# Shaping a nanobody against an archaeal sulfur carrier protein

A proline in a surface loop marks the binding site on the target, the sulfur carrier subunit of an archaeal molybdopterin synthase. Beside the loop lies a helical surface of mixed charged and nonpolar residues.

Target sequence: MEVVIKLHGDIREKAGTDTVKLPINENETVDTLLIRLSKRHPVVIEAILDPTTGELKPYFNILLNGRRIQQLRGIHTKLKDRDEIAIFPPVAGGLTDFEKR

Starting nanobody: EVQLVESGGGLVQAGGSLRLSCAASGFTDDNYWSGWYRQAPGKQRVVVASIDPVGSTWYANSVKGRFTISRDNAKNTVYLQMNSLKPEDTAVYYCARRKIRFGPSKMSWGQGTQVTVSS

Co-folded model of the target and the binder:
Amino acid sequence: MEVVIKLHGDIREKAGTDTVKLPINENETVDTLLIRLSKRHPVVIEAILDPTTGELKPYFNILLNGRRIQQLRGIHTKLKDRDEIAIFPPVAGGLTDFEKR
Amino acid sequence: EVQLVESGGGLVQAGGSLRLSCAASGFTDDNYWSGWYRQAPGKQRVVVASIDPVGSTWYANSVKGRFTISRDNAKNTVYLQMNSLKPEDTAVYYCARRKIRFGPSKMSWGQGTQVTVSS
């Protein structure tokens, strides 16, 4: 089983790629995928980590198949084979219009 | 529960060097962000250096080029090498760590070690 992670904005620039493919386990979630991503592609995690607080920026956006994960089960949302995850940089003042699709 | 213990603080003359250590107990997971903070009397606690699980570092402008953060995963210890110390570096230094995850996570703090730089 495998998922595709698409990187946007300055995350893409810092990572040097716009797409990452990751193998996943049967019960993979958004949270466990990020742990796997941090080990396999550390430049991506550097791009989304706030180096002054150690948080992944709380206002960055994750879409699963075009849906915000906050509209699903958040970081506990289960992943399936061939799922598409989009990661967008944080923006001042909240979500952009295209993140509401 | 995680316990963080700082050591290596003390009194040093300006231009001198100190090496702080932060030993953690109770952890076997390497997926942590680690940081050094300092708090001068009457001031807010501020971060001066950090290191992520893969070794990428960050420094505040006031210490860049003089301070070096490093990590020894085998000893579960994070270090802060402080060179060319100035009186304005005088503060209680705290180590901290946070688990890398999306969503809220708790900062774990040490109890602090005093660094005093005399002119």

All structures and binding outcomes here are computed by a model, and none comes from an experiment. Residues are numbered sequentially along each chain, not by an antibody scheme. Each trial alters the current lead, the best design so far, and is compared with it.

## Trial 1: W33S

W33S, in CDR1, is predicted to impair binding severely. The binder's Trp33 covers the target loop from Pro51 to Gly54 and hydrogen-bonds to the Pro51 backbone. With serine, the model finds no reliable binding arrangement, probably because so small a side chain leaves the loop unsupported. The starting design stays.

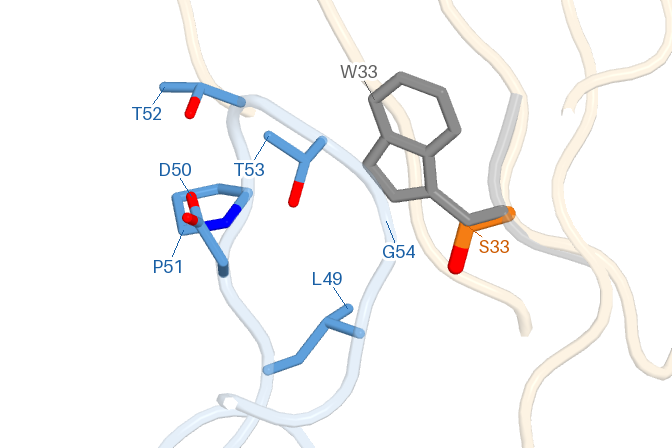
W33S overlaid on the earlier pose, with the old side chain gray, the new one orange and target residues Leu49 to Gly54 blue. The close-ups each come from a single predicted structure, whose polar contacts are dashed; the description keeps to bonds found in a majority of the models.

## Trial 2: S50D/R98S/I100V

Combining S50D in CDR2 with R98S/I100V in CDR3 makes the nanobody far less likely to bind, by the model. In the current lead, Ser50 and Arg98 hydrogen-bond to the target loop's backbone, Arg98 forms a salt bridge with target Glu55, and Ile100 touches target Leu49. The variant cannot be placed confidently and is dropped, with no single change identifiable as the cause.

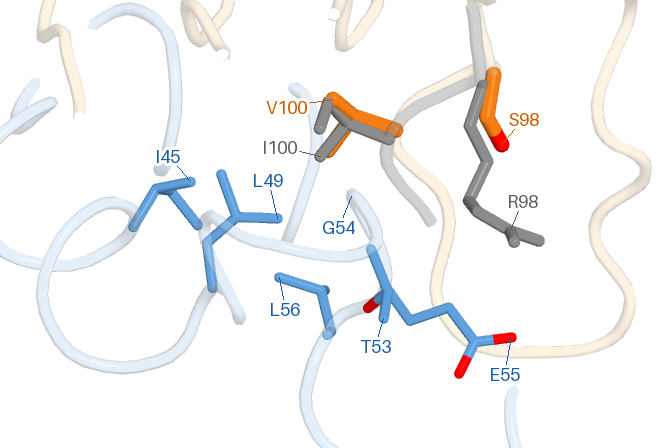
R98S/I100V overlaid on the earlier pose, near target Leu49, Thr53 and Glu55.

## Trial 3: R101M

R101M, in CDR3, leaves predicted binding essentially unchanged. Arginine only grazes target Asp31, Leu56 and Ile75, and methionine only Leu56, so neither appears to contribute much. Arginine stays.

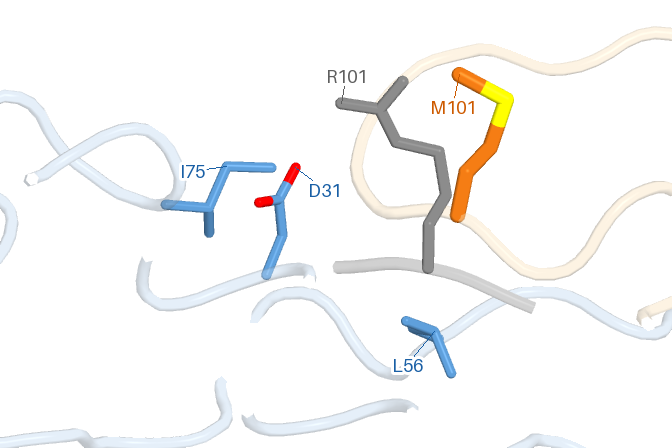
R101M beside target Asp31, Leu56 and Ile75.

## Trial 4: P53F

The CDR2 change P53F is expected to enhance affinity. Proline has no lasting contact, whereas phenylalanine rests against target Ile35, Lys39 and Ile45, plausibly burying nonpolar helical surface. Elsewhere, binder Asp30 gains a salt bridge to Lys39, and binder Phe102 loses contact with target Ile48. The change is kept.

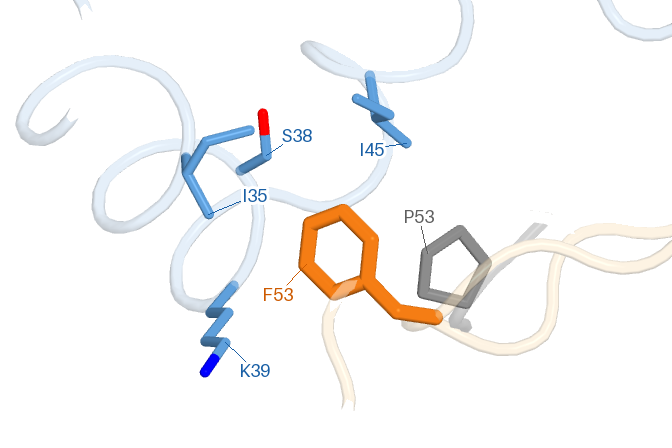
P53F among target Ile35, Ser38, Lys39 and Ile45.

## Trial 5: W58Q

A large loss of affinity is expected from W58Q, in CDR2. Tryptophan lies against target Pro51 and Thr52, while the glutamine variant has no dependable pose. Aromatic rings stack well on proline, and a flexible amide is probably a poor substitute. The change is rejected.

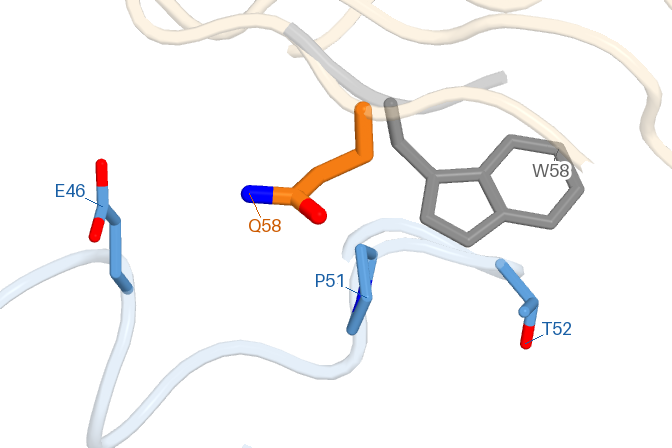
W58Q near target Glu46, Pro51 and Thr52.

## Trial 6: I100M

By the model, I100M in CDR3 makes little difference to binding. Methionine keeps contact with target Ile35 but trades Leu49 and Leu56 for Ile45. Target Lys39 swaps its salt bridge with binder Asp30 for a hydrogen bond with binder Asn31. These exchanges may cancel, and the current lead stands.

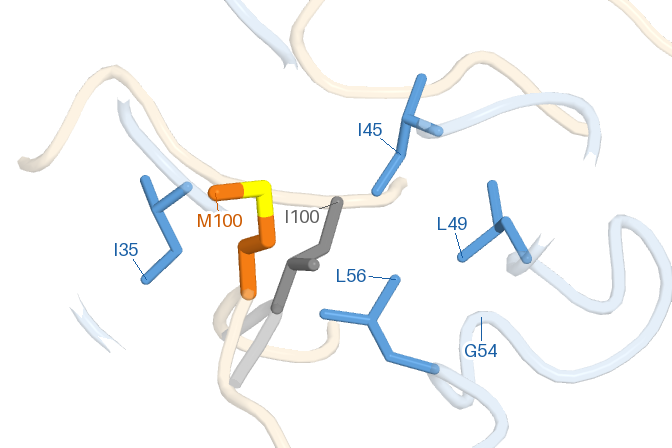
I100M with target Ile35, Ile45, Leu49 and Leu56.

## Trial 7: D30G/V54N/R98T

D30G/V54N/R98T, one change in each CDR, is predicted to impair binding. The salt bridges to target Lys39 and Glu55 disappear, and Thr98 scarcely reaches the target loop. New hydrogen bonds link binder Asn54, Arg101 and Ser105 to target Ser38, Leu56 and Glu55, respectively, and may cushion the loss. The individual effects cannot be separated, and the set is discarded.

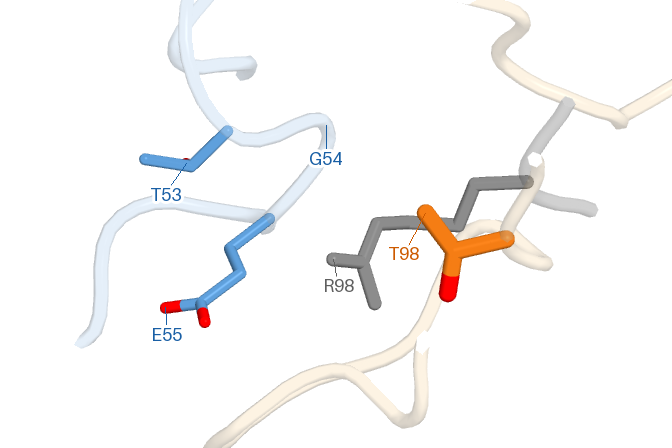
R98T beside target Thr53, Gly54 and Glu55.

## Trial 8: D52N

With D52N in CDR2, the nanobody is more likely to bind, by the model. Aspartate sits against target Leu49, while asparagine only brushes Leu49 and Ile45, and binder Val54 gains contact with Ile45. In the starting design Asp52 lies near target Glu46, so removing its charge may relieve repulsion. This variant becomes the current lead.

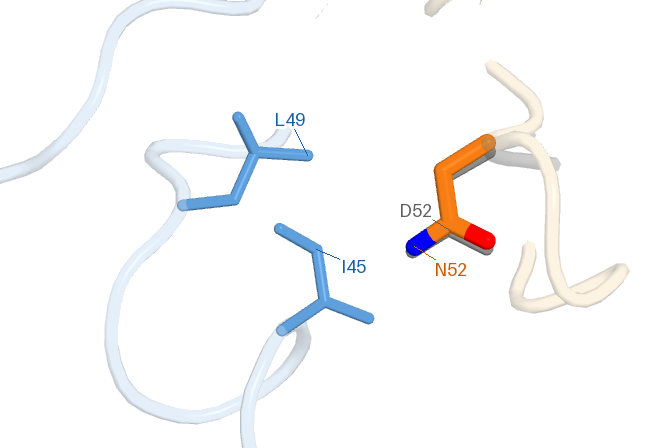
D52N next to target Ile45 and Leu49.

## Trial 9: W58Y

Expected affinity holds about steady with W58Y in CDR2. Tyrosine meets target Pro51 and Thr52 as tryptophan does, while binder Asn52 and Ile100 pick up target Leu49 and Leu56, respectively. Set beside the glutamine result, this suggests that an aromatic face is what matters. Tryptophan remains.

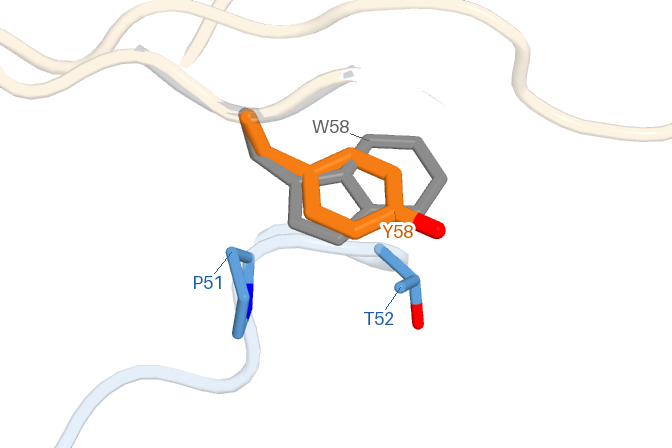
W58Y against target Pro51 and Thr52.

## Trial 10: R101T/F102L/K106P

The CDR3 changes R101T/F102L/K106P are together predicted to improve binding. Thr101 hydrogen-bonds to target Asp31, which arginine hardly reaches. Leu102 keeps phenylalanine's backbone hydrogen bond to Asp31 and its contacts with target Leu34, Leu56, Ile62 and Ile75, losing Ile48 but adding Val30, Asp31 and Phe60. Binder position 106 makes no steady contact in either form, and binder Asn52 regains target Leu49. This trial cannot apportion the credit, and all three changes go forward.

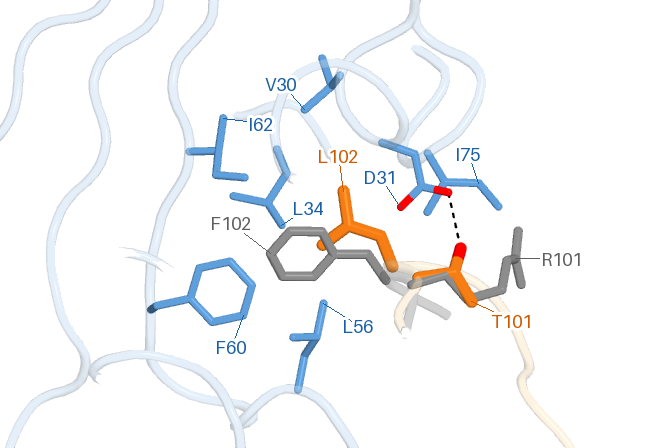
R101T/F102L with target Val30, Asp31, Leu34, Phe60 and Ile62.

## Trial 11: R98H

R98H, in CDR3, is expected to reduce affinity. Histidine preserves the hydrogen bond to the target's Thr53 backbone but loses the Glu55 salt bridge, presumably because it is shorter and mostly uncharged. Binder Asp30 also loses its salt bridge and Thr101 its hydrogen bond, although Asn31 and Val54 gain contacts. Arginine is retained.

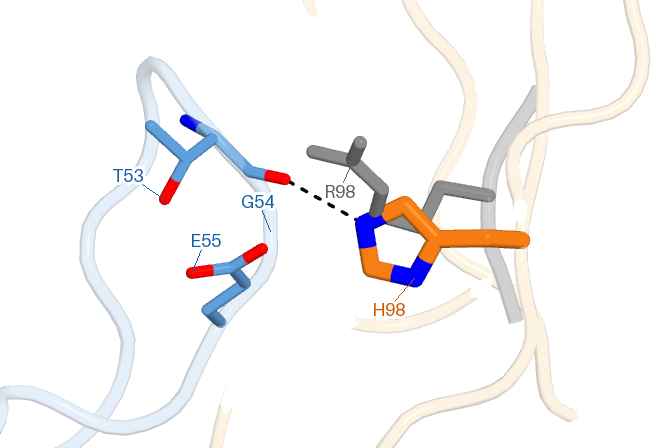
R98H alongside target Thr53, Gly54 and Glu55.

## Trial 12: W33S

Made on the current lead, W33S again leaves the nanobody much less likely to bind, by the model. Tryptophan's hold on target Pro51 to Gly54 is gone, and no credible pose emerges. The intervening gains apparently cannot replace it, so the change is dropped.

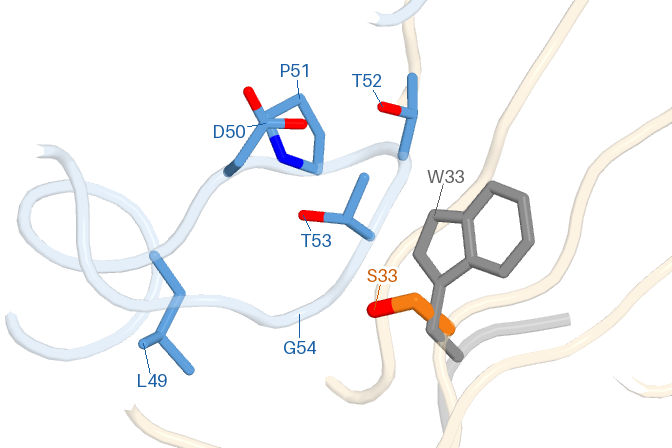
W33S at the target loop from Leu49 to Gly54.

## Trial 13: I100V

On its own, I100V in CDR3 is predicted to improve binding. Valine is one carbon smaller than isoleucine, yet both touch target Ile35 and Leu49, so the contacts do not explain the gain. The result hints that the other changes caused the loss in trial 2, though the background differs. Valine is adopted.

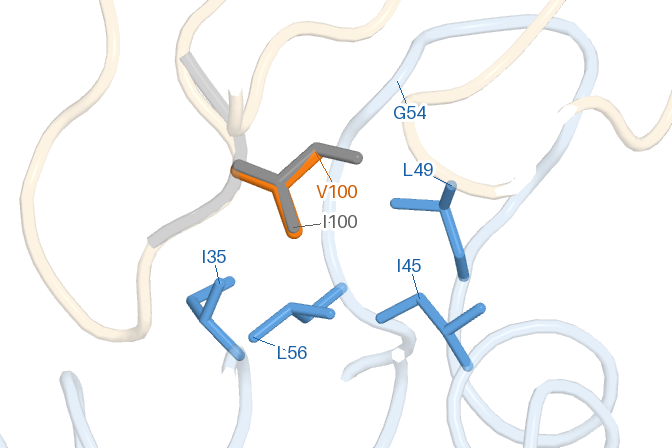
I100V near target Ile35, Ile45, Leu49 and Leu56.

## Trial 14: R98Q

The CDR3 change R98Q is expected to reduce affinity sharply. Glutamine merely skims target Thr53, Gly54 and Glu55, making neither the salt bridge nor the backbone hydrogen bond that histidine preserves, which may explain the larger penalty. Other contacts shift as with histidine, and binder Val100 also loses target Ile35. The current lead is unchanged.

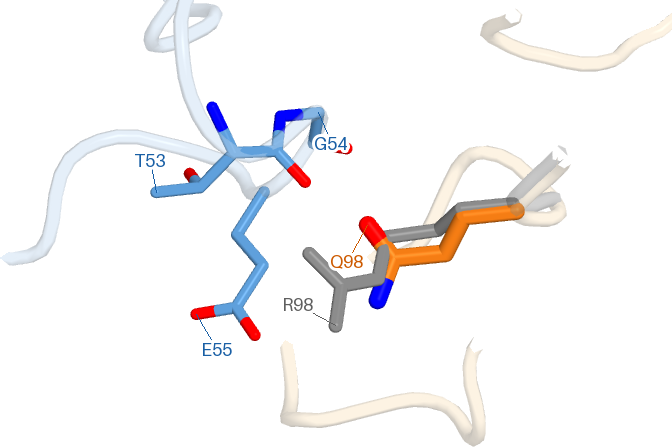
R98Q facing target Thr53, Gly54 and Glu55.

## Trial 15: L102F

Restoring phenylalanine in CDR3 with L102F is predicted to impair binding. The ring recovers target Ile48 but gives up packing against Val30, Asp31 and Phe60. This isolates one change from trial 10 and suggests that branched leucine fits the nonpolar pocket better than a flat ring. Leucine stays.

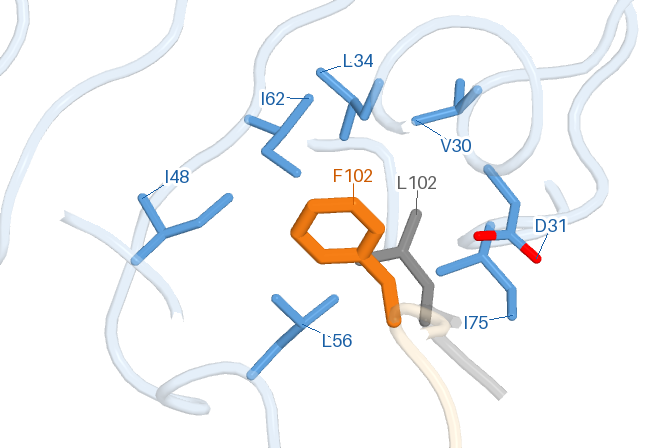
L102F among target Val30, Leu34, Ile48, Leu56 and Ile75.

## Trial 16: W33Y

Lower affinity is expected with W33Y in CDR1. Tyrosine retains the hydrogen bond to target Pro51 and most loop contacts, but no longer covers Thr52. Binder Tyr37 gains a hydrogen bond to that residue's backbone and Val100 reaches target Leu56, while Leu102 loses target Phe60. The penalty is milder than with serine, suggesting that one ring partly replaces two. Tryptophan is kept.

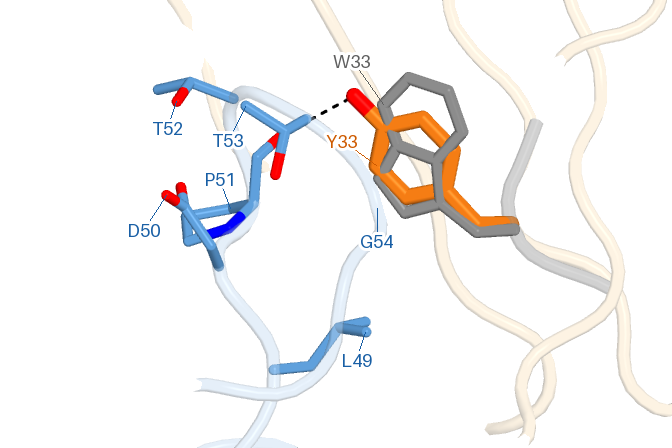
W33Y beside target residues Leu49 to Gly54.

## The resulting design

The best design comes from trial 13 and carries D52N/P53F/I100V/R101T/F102L/K106P. By the model, it is far more likely to bind than the starting nanobody, and its interface is predicted with confidence.

Final sequence: EVQLVESGGGLVQAGGSLRLSCAASGFTDDNYWSGWYRQAPGKQRVVVASINFVGSTWYANSVKGRFTISRDNAKNTVYLQMNSLKPEDTAVYYCARRKVTLGPSPMSWGQGTQVTVSS

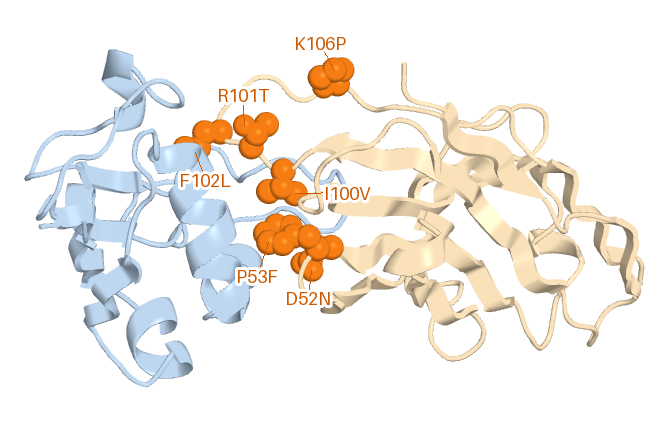
The final complex, with the target pale blue, the binder pale orange and side chains that differ from the start as orange spheres.

## What this target wants from a binder

Around the target's Pro51 loop, the predictions favor tryptophan at binder position 33, tryptophan or tyrosine at 58, and arginine at 98 to reach both the Thr53 backbone and Glu55. On the neighboring nonpolar surface, they favor phenylalanine at binder position 53, compact valine at 100 and leucine at 102, with neutral asparagine preferred to aspartate at 52. Thr101 and Pro106 belong to a favorable combination but are never tested alone.

The predictions argue against shrinking the binder's Trp33, removing the aromatic ring at 58, replacing Arg98 with a shorter, neutral residue, or enlarging Leu102 to phenylalanine.